# Side-chain changes in a minibinder against an ArsR family regulator

The target is a DNA-binding transcriptional regulator of the ArsR family from *Streptomonospora*, possibly a single domain of the full protein.

Target sequence: MLTSEQRLAAIQRLGRALADPTRCRLLLALLEGPDYPAHLAEQLGLTRQNVSNHLACLRECGLVATTARGRQVSYQLVDAALVHALEDLLRVVWGVAQEHLPPGETTPVAAG

The binder is a helical miniprotein of 78 residues.

Starting design: SIPYLEKKVQRLKKQFGNAFVEILDLKVQIRLLTRAFGPNSPQVRALRKELAKAEATKAKLKKQLKAAEKALKKAQAQ

Predicted structure:
Amino acid sequence: MLTSEQRLAAIQRLGRALADPTRCRLLLALLEGPDYPAHLAEQLGLTRQNVSNHLACLRECGLVATTARGRQVSYQLVDAALVHALEDLLRVVWGVAQEHLPPGETTPVAAG
Amino acid sequence: SIPYLEKKVQRLKKQFGNAFVEILDLKVQIRLLTRAFGPNSPQVRALRKELAKAEATKAKLKKQLKAAEKALKKAQAQ
């Protein structure tokens, strides 16, 4: 059972993980399901080493886990609770962006 | 020139990655709004149109990136 100090430290680590744009992009991609460092690197236009370093940081923070698939290792978000939390965070961000628009304007449907 | 082509490849990689992230973001929005309004709502249909545009943009960038990478390899071989 975690102490309150340990829980606050865990929240701080989550905040540091989310403060990096590459790690945010990786978390967003993993909302779609498990994936491999090579594919993530290709899709994000990043080096495999850069992606692997960030995935290691996310694993160290407790946000992603690995599954062995033969010689390859896939990464996934640690559980459904994290998936729901990230989706709800995105929903909150959507609501905040809409609140910062002047009255009488509608939020554009998805930025293109 | 090699420095020009290197910059072009890097720019295209960044643009391709941004297009991928836009697709990921749209997919999350579609899931959330489908739960709220149903799959045939005007809100969800509008997002699907944006997703199709984003997929087309990503595909175009992929072709441009492959061409730029090929040109860079050719220049480096000379």

The site on the target is mostly helical. It combines nonpolar residues, including L28, A29, L40, L44, L90 and W94, with polar and charged ones, including R25, E32, Q43, E87 and R91. The binder faces it mainly through helix 1. Every structure and outcome here is a model's prediction, and none comes from an experiment. Each mutant is made from the working design, the best so far, and compared with it.

## F20W

Computed binding goes up with F20W. In binder helix 1, F20 rests against target Q43 and L44. Tryptophan keeps these contacts and also reaches target A29 and L40, so its larger ring probably fills a mostly nonpolar patch more completely. Elsewhere, binder L32 gains contact with target E87, while binder V28 leaves target L90. F20W enters the working design.

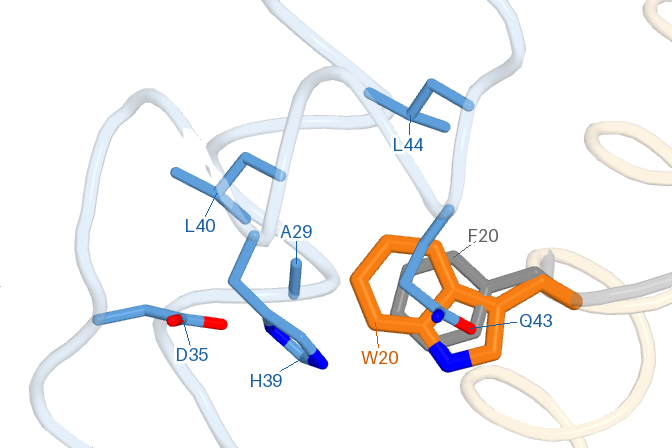
F20W beside target A29, L40, Q43 and L44, with the old side chain in gray, the new one in orange and target residues in blue. Each close-up shows one of several predicted models, with close polar atoms joined by dashes; the text goes by what most predictions agree on, which may be fewer bonds.

## K27F + L47M

K27F + L47M is predicted to be severely damaging. Binder K27, in helix 1, lies against target E32, whereas L47 in helix 2 has no stable contact. The model cannot place the mutant with confidence. Replacing a positive charge with an aromatic ring beside a glutamate is a plausible cause, but the two changes cannot be separated.

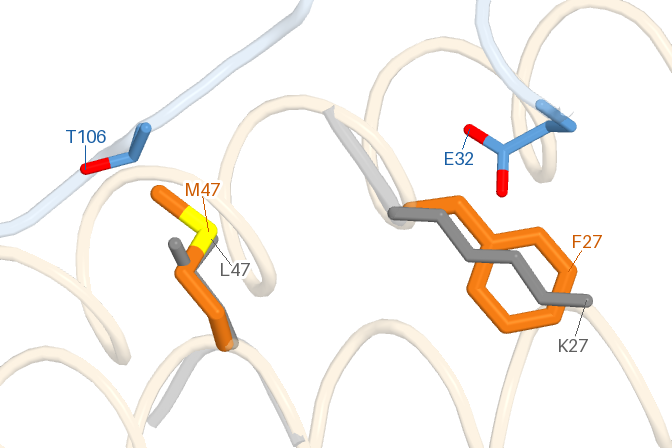
K27F + L47M laid onto the working design's pose, with target E32 and T106.

## V28R

V28R falls far behind in the prediction. Binder V28, midway along the contact face of helix 1, sits against target W94, and with arginine there no reliable binding arrangement emerges. A long, charged side chain probably fits poorly in the space occupied by a compact nonpolar one.

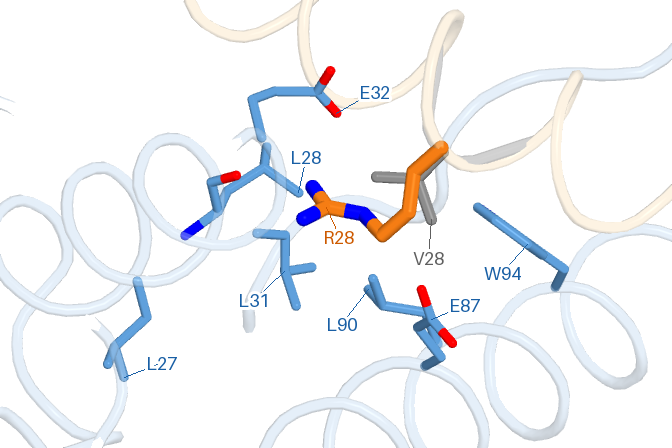
V28R laid onto the working design's pose, among target L28, L31, L90 and W94.

## F16S

F16S is predicted to be tolerated, with about the same outcome as the working design. The helix 1 phenylalanine leans on target Q43, which the much smaller serine only grazes. This ring contact therefore seems to contribute little. The working design keeps F16.

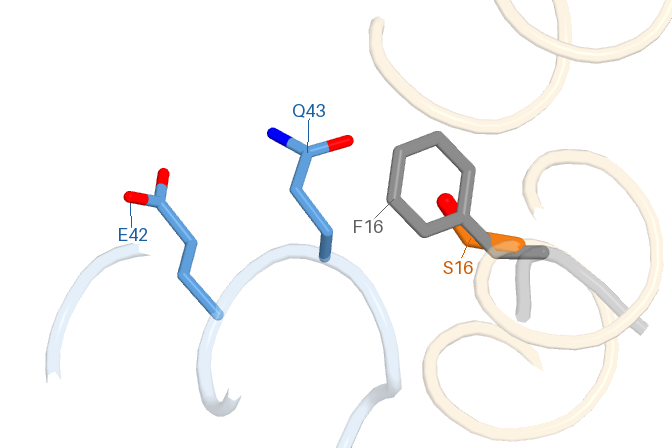
F16S near target E42 and Q43.

## K58H

With K58H the design is more likely to bind, by the model. Both lysine and histidine hydrogen-bond from binder helix 2 to target Q43, and in the mutant binder V28 regains contact with target L90. The shorter, less flexible histidine may hold the bond at a lower cost in mobility, although the contacts alone do not establish this. K58H is carried forward.

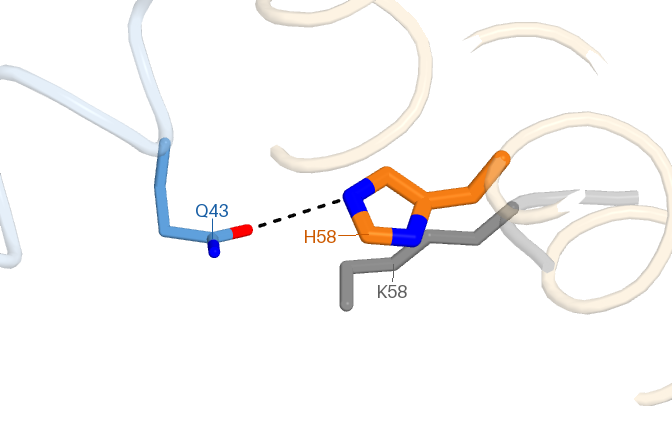
K58H beside target Q43.

## V21Q

Computed binding drops sharply with V21Q. Like valine, glutamine at this helix 1 position lies against target R25, but the whole binder shifts. Binder N18 loses its hydrogen bond to target R25, and binder K13 and V28 leave target G45 and L90, respectively. New contacts form between binder V28 and target L28, and between binder R31 and target L31, but do not compensate. The longer side chain may not fit the original arrangement.

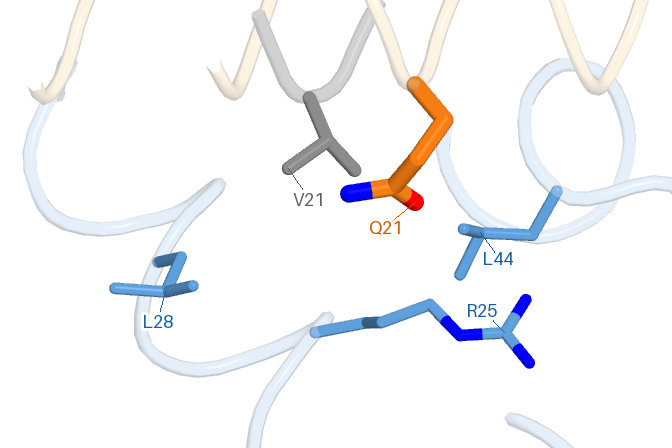
V21Q with target R25, L28 and L44.

## L24F

L24F makes the design much less likely to bind, by the model. Binder L24 nestles against target L28 and A29 from helix 1, whereas the phenylalanine mutant has no dependable placement. Since both side chains are nonpolar, shape is the likely difficulty: a rigid ring may be too bulky for the space that leucine fills.

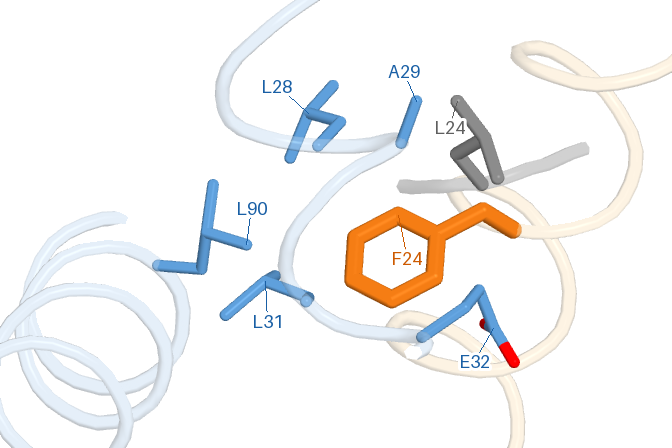
L24F with target L28, A29, L31, E32 and L90.

## K13D + F37W

K13D + F37W comes out behind in the prediction. In helix 1, binder K13 touches target G45 in a loop, and the shorter aspartate hardly reaches it. Neither aromatic residue at binder position 37 makes a lasting contact. Contacts also rearrange around target W94, which gains binder D25 and V28 but loses binder L32, while binder V28 leaves target L90. Neither change can be assigned the loss alone.

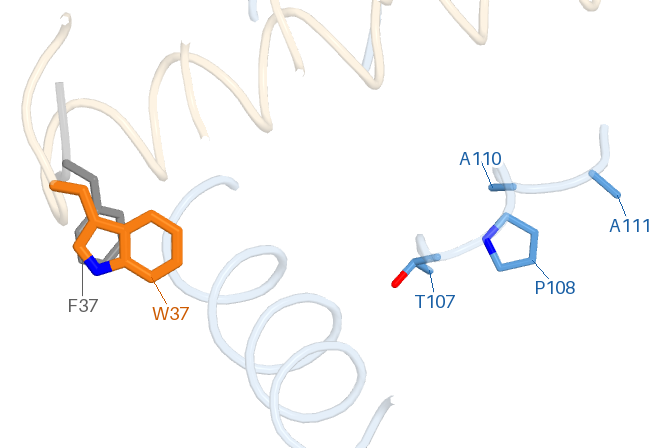
F37W with target T107, P108, A110 and A111.

## D25Y + R31L

For D25Y + R31L, both in helix 1, computed binding goes down steeply. Binder D25 only brushes target L28, and tyrosine in its place reaches target W94. Binder R31 forms salt bridges with target E32 and E87, whereas leucine merely touches E87.

Some contacts are gained, including a salt bridge from binder K27 to target E32. Losing the arginine between the glutamates may outweigh these gains, though the tyrosine could also contribute.

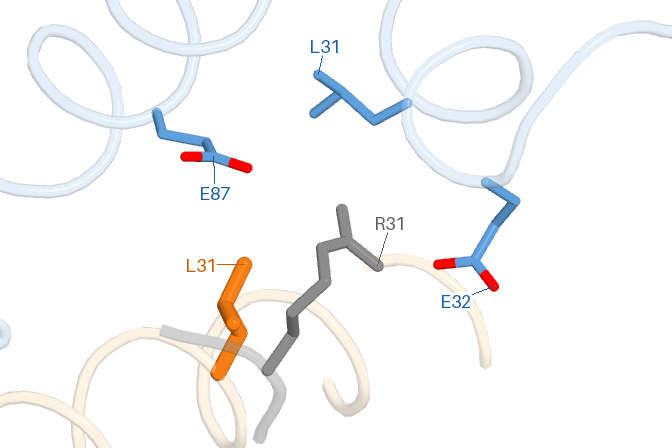
R31L with target L31, E32 and E87.

## W20N + K27R

The model predicts heavy damage from W20N + K27R. Binder W20 covers target A29, L40, Q43 and L44 and hydrogen-bonds to Q43. Asparagine retains only Q43, bonding to its backbone. Arginine at binder position 27 turns the contact with target E32 into a salt bridge, but binder H58 loses its bond to target Q43 and binder K13 leaves target G45.

Uncovering the nonpolar patch is the likeliest explanation, consistent with the gain from F20W, although K27R is not tested alone.

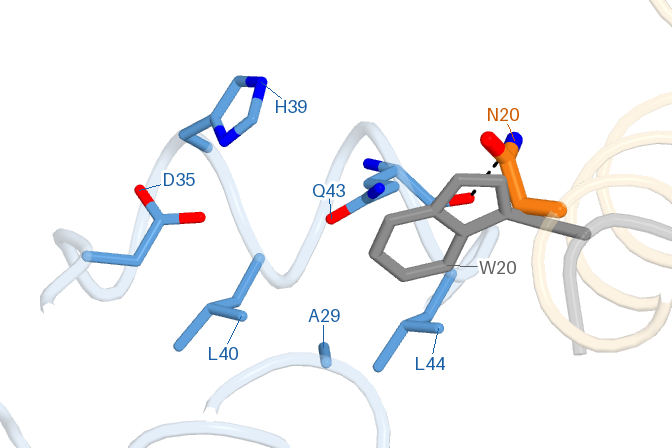
W20N with target A29, L40, Q43 and L44.

## P42Y + L47A

Computed binding is essentially unchanged by P42Y + L47A. Both positions belong to binder helix 2. P42 makes only a glancing contact with target P108, and Y42, L47 and A47 have no consistent partner on the target. These positions appear to lie outside the main interface, and the pair is not retained.

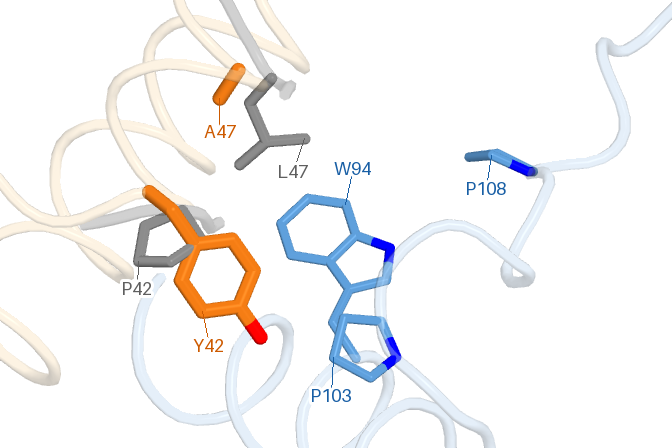
P42Y + L47A with target W94, P103 and P108.

## L32R

L32R is less likely to bind, by the model. Binder L32, in helix 1, lies against target E87 and W94. Arginine keeps the W94 contact, hydrogen-bonds to the backbone of target E87 and forms a salt bridge with target D88. It also presses against the positively charged target R91. Repulsion there, together with the loss of a nonpolar side chain beside the tryptophan, may cost more than the new bonds return.

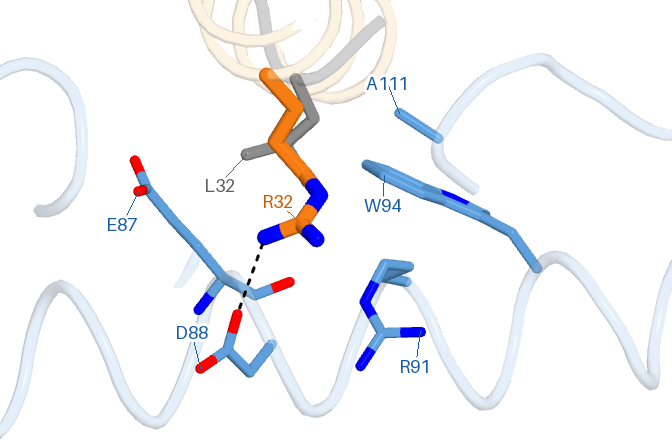
L32R among target E87, D88, R91 and W94.

## R35Y

R35Y is predicted to be damaging. Binder R35, late in helix 1, forms a salt bridge with target E87, while tyrosine finds no stable contact. Binder V28 also loses target L90. The result suggests that charge pairing is more useful here than aromatic surface.

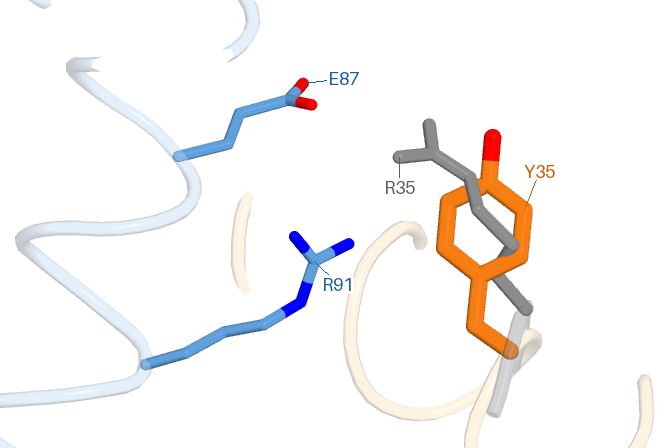
R35Y near target E87 and R91.

## R31Q

Computed binding goes down with R31Q. The salt bridges from binder R31 to target E32 and E87 give way to a hydrogen bond with E87, and binder L24 gains contact with target E32. This change isolates position 31, and it supports the inference from D25Y + R31L that a neutral side chain cannot replace the positive charge between these acids.

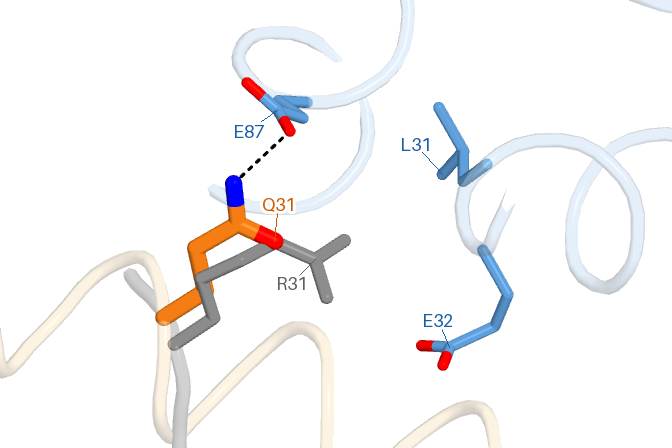
R31Q with target L31, E32 and E87.

## K13E + K27L

K13E + K27L trails far behind in the prediction. The helix 1 lysines touch target G45 and E32, respectively, and without them the model finds no convincing placement. Removing positive charge may disfavor the approach to the target's glutamates. Every mutant altering either lysine also carries another change, however, so their individual importance remains uncertain.

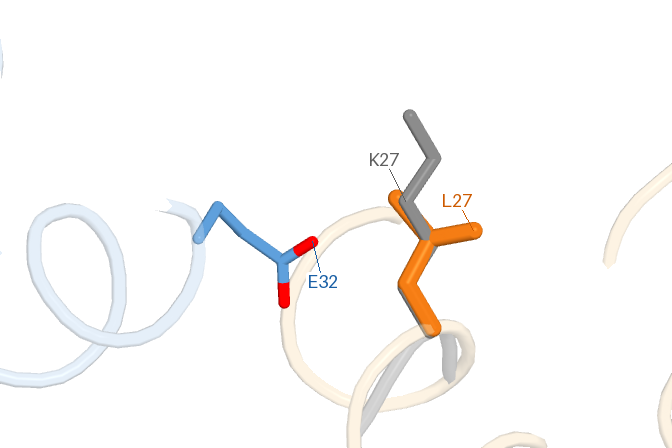
K27L laid onto the working design's pose, beside target E32.

## D25L + K74R

D25L + K74R is predicted to be advantageous. Where binder D25 scarcely meets target L28, leucine settles against both L28 and W94 of the target. Binder V28 moves from target L90 to W94, and binder K13 leaves target G45. Position 74 in helix 2 makes no persistent contact as either lysine or arginine.

Replacing an acid with a leucine on this nonpolar surface is the more plausible source of the gain, though it is not isolated. Both changes join the working design.

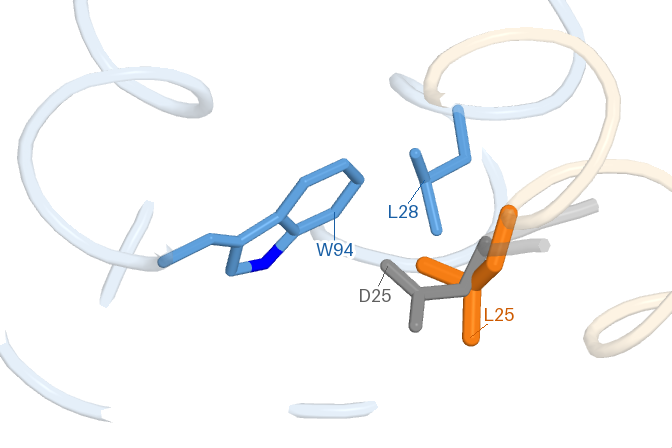
D25L beside target L28 and W94.

## V28E

V28E comes out behind in the prediction. Glutamate keeps the contact that binder V28 makes with target W94 and extends to target L31 and L90, but brings its negative charge close to target E32 and E87. Binder L32 also loses contact with target E87. Repulsion probably contributes, yet arginine fares badly here too, which suggests that the position needs a compact, uncharged side chain.

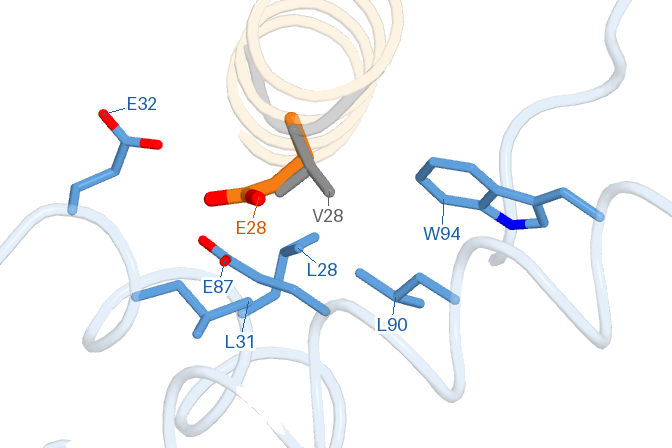
V28E among target L31, E32, E87, L90 and W94.

## V21Y + E50I

V21Y + E50I lowers computed binding greatly. Tyrosine at binder position 21 keeps the contact with target R25 and adds target L28, while binder L25 loses its own contact with target L28. Position 50 in helix 2 stays clear of the interface with either residue. The ring may displace the leucine, and together with V21Q this points to limited room at position 21, although an effect of E50I is not excluded.

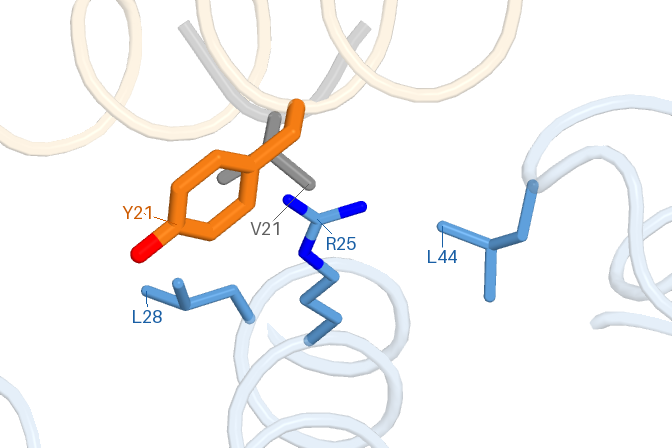
V21Y with target R25, L28 and L44.

## The resulting design

The best design carries F20W + D25L + K58H + K74R. It comes out far ahead of the starting design in the prediction, and its interface is modelled with confidence.

Final sequence: SIPYLEKKVQRLKKQFGNAWVEILLLKVQIRLLTRAFGPNSPQVRALRKELAKAEATHAKLKKQLKAAEKALKRAQAQ

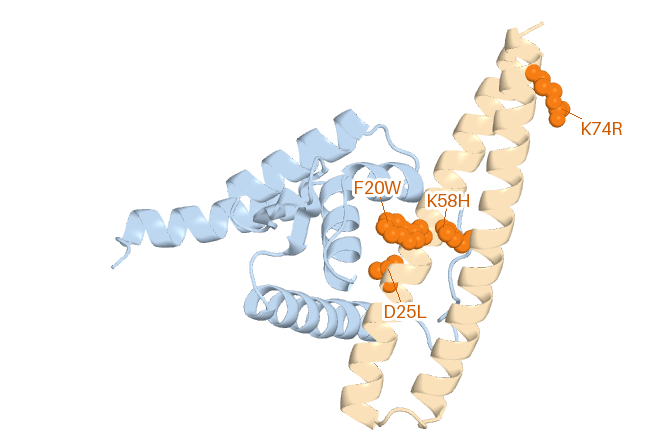
The final complex, with the target in pale blue, the binder in pale orange and side chains that differ from the start as orange spheres.

## What this target wants from a binder

The predictions favor a nonpolar face on helix 1 with closely matched side-chain sizes. Binder position 20 suits a large aromatic residue covering target A29, L40, Q43 and L44. Position 21 favors a small valine against target R25, and position 24 a leucine against target L28 and A29. Around target W94, the model prefers binder V28 and L32, and probably L25.

Beside this face, it favors positive charge facing the target's acids: binder R31 between target E32 and E87, and R35 near target E87, although that salt bridge is not a steady feature of the final model. Binder K27 beside target E32 is worth keeping, on less direct evidence. From helix 2, histidine at position 58 is preferred over lysine as a partner for target Q43.

The predictions argue against larger side chains at binder positions 21 and 24, charges at 28, arginine at 32, and neutral replacements at 31 and 35. Positions 16, 42 and 47 appear more permissive. Added contacts alone do not raise predicted binding when their size or charge is at odds with the surrounding target surface.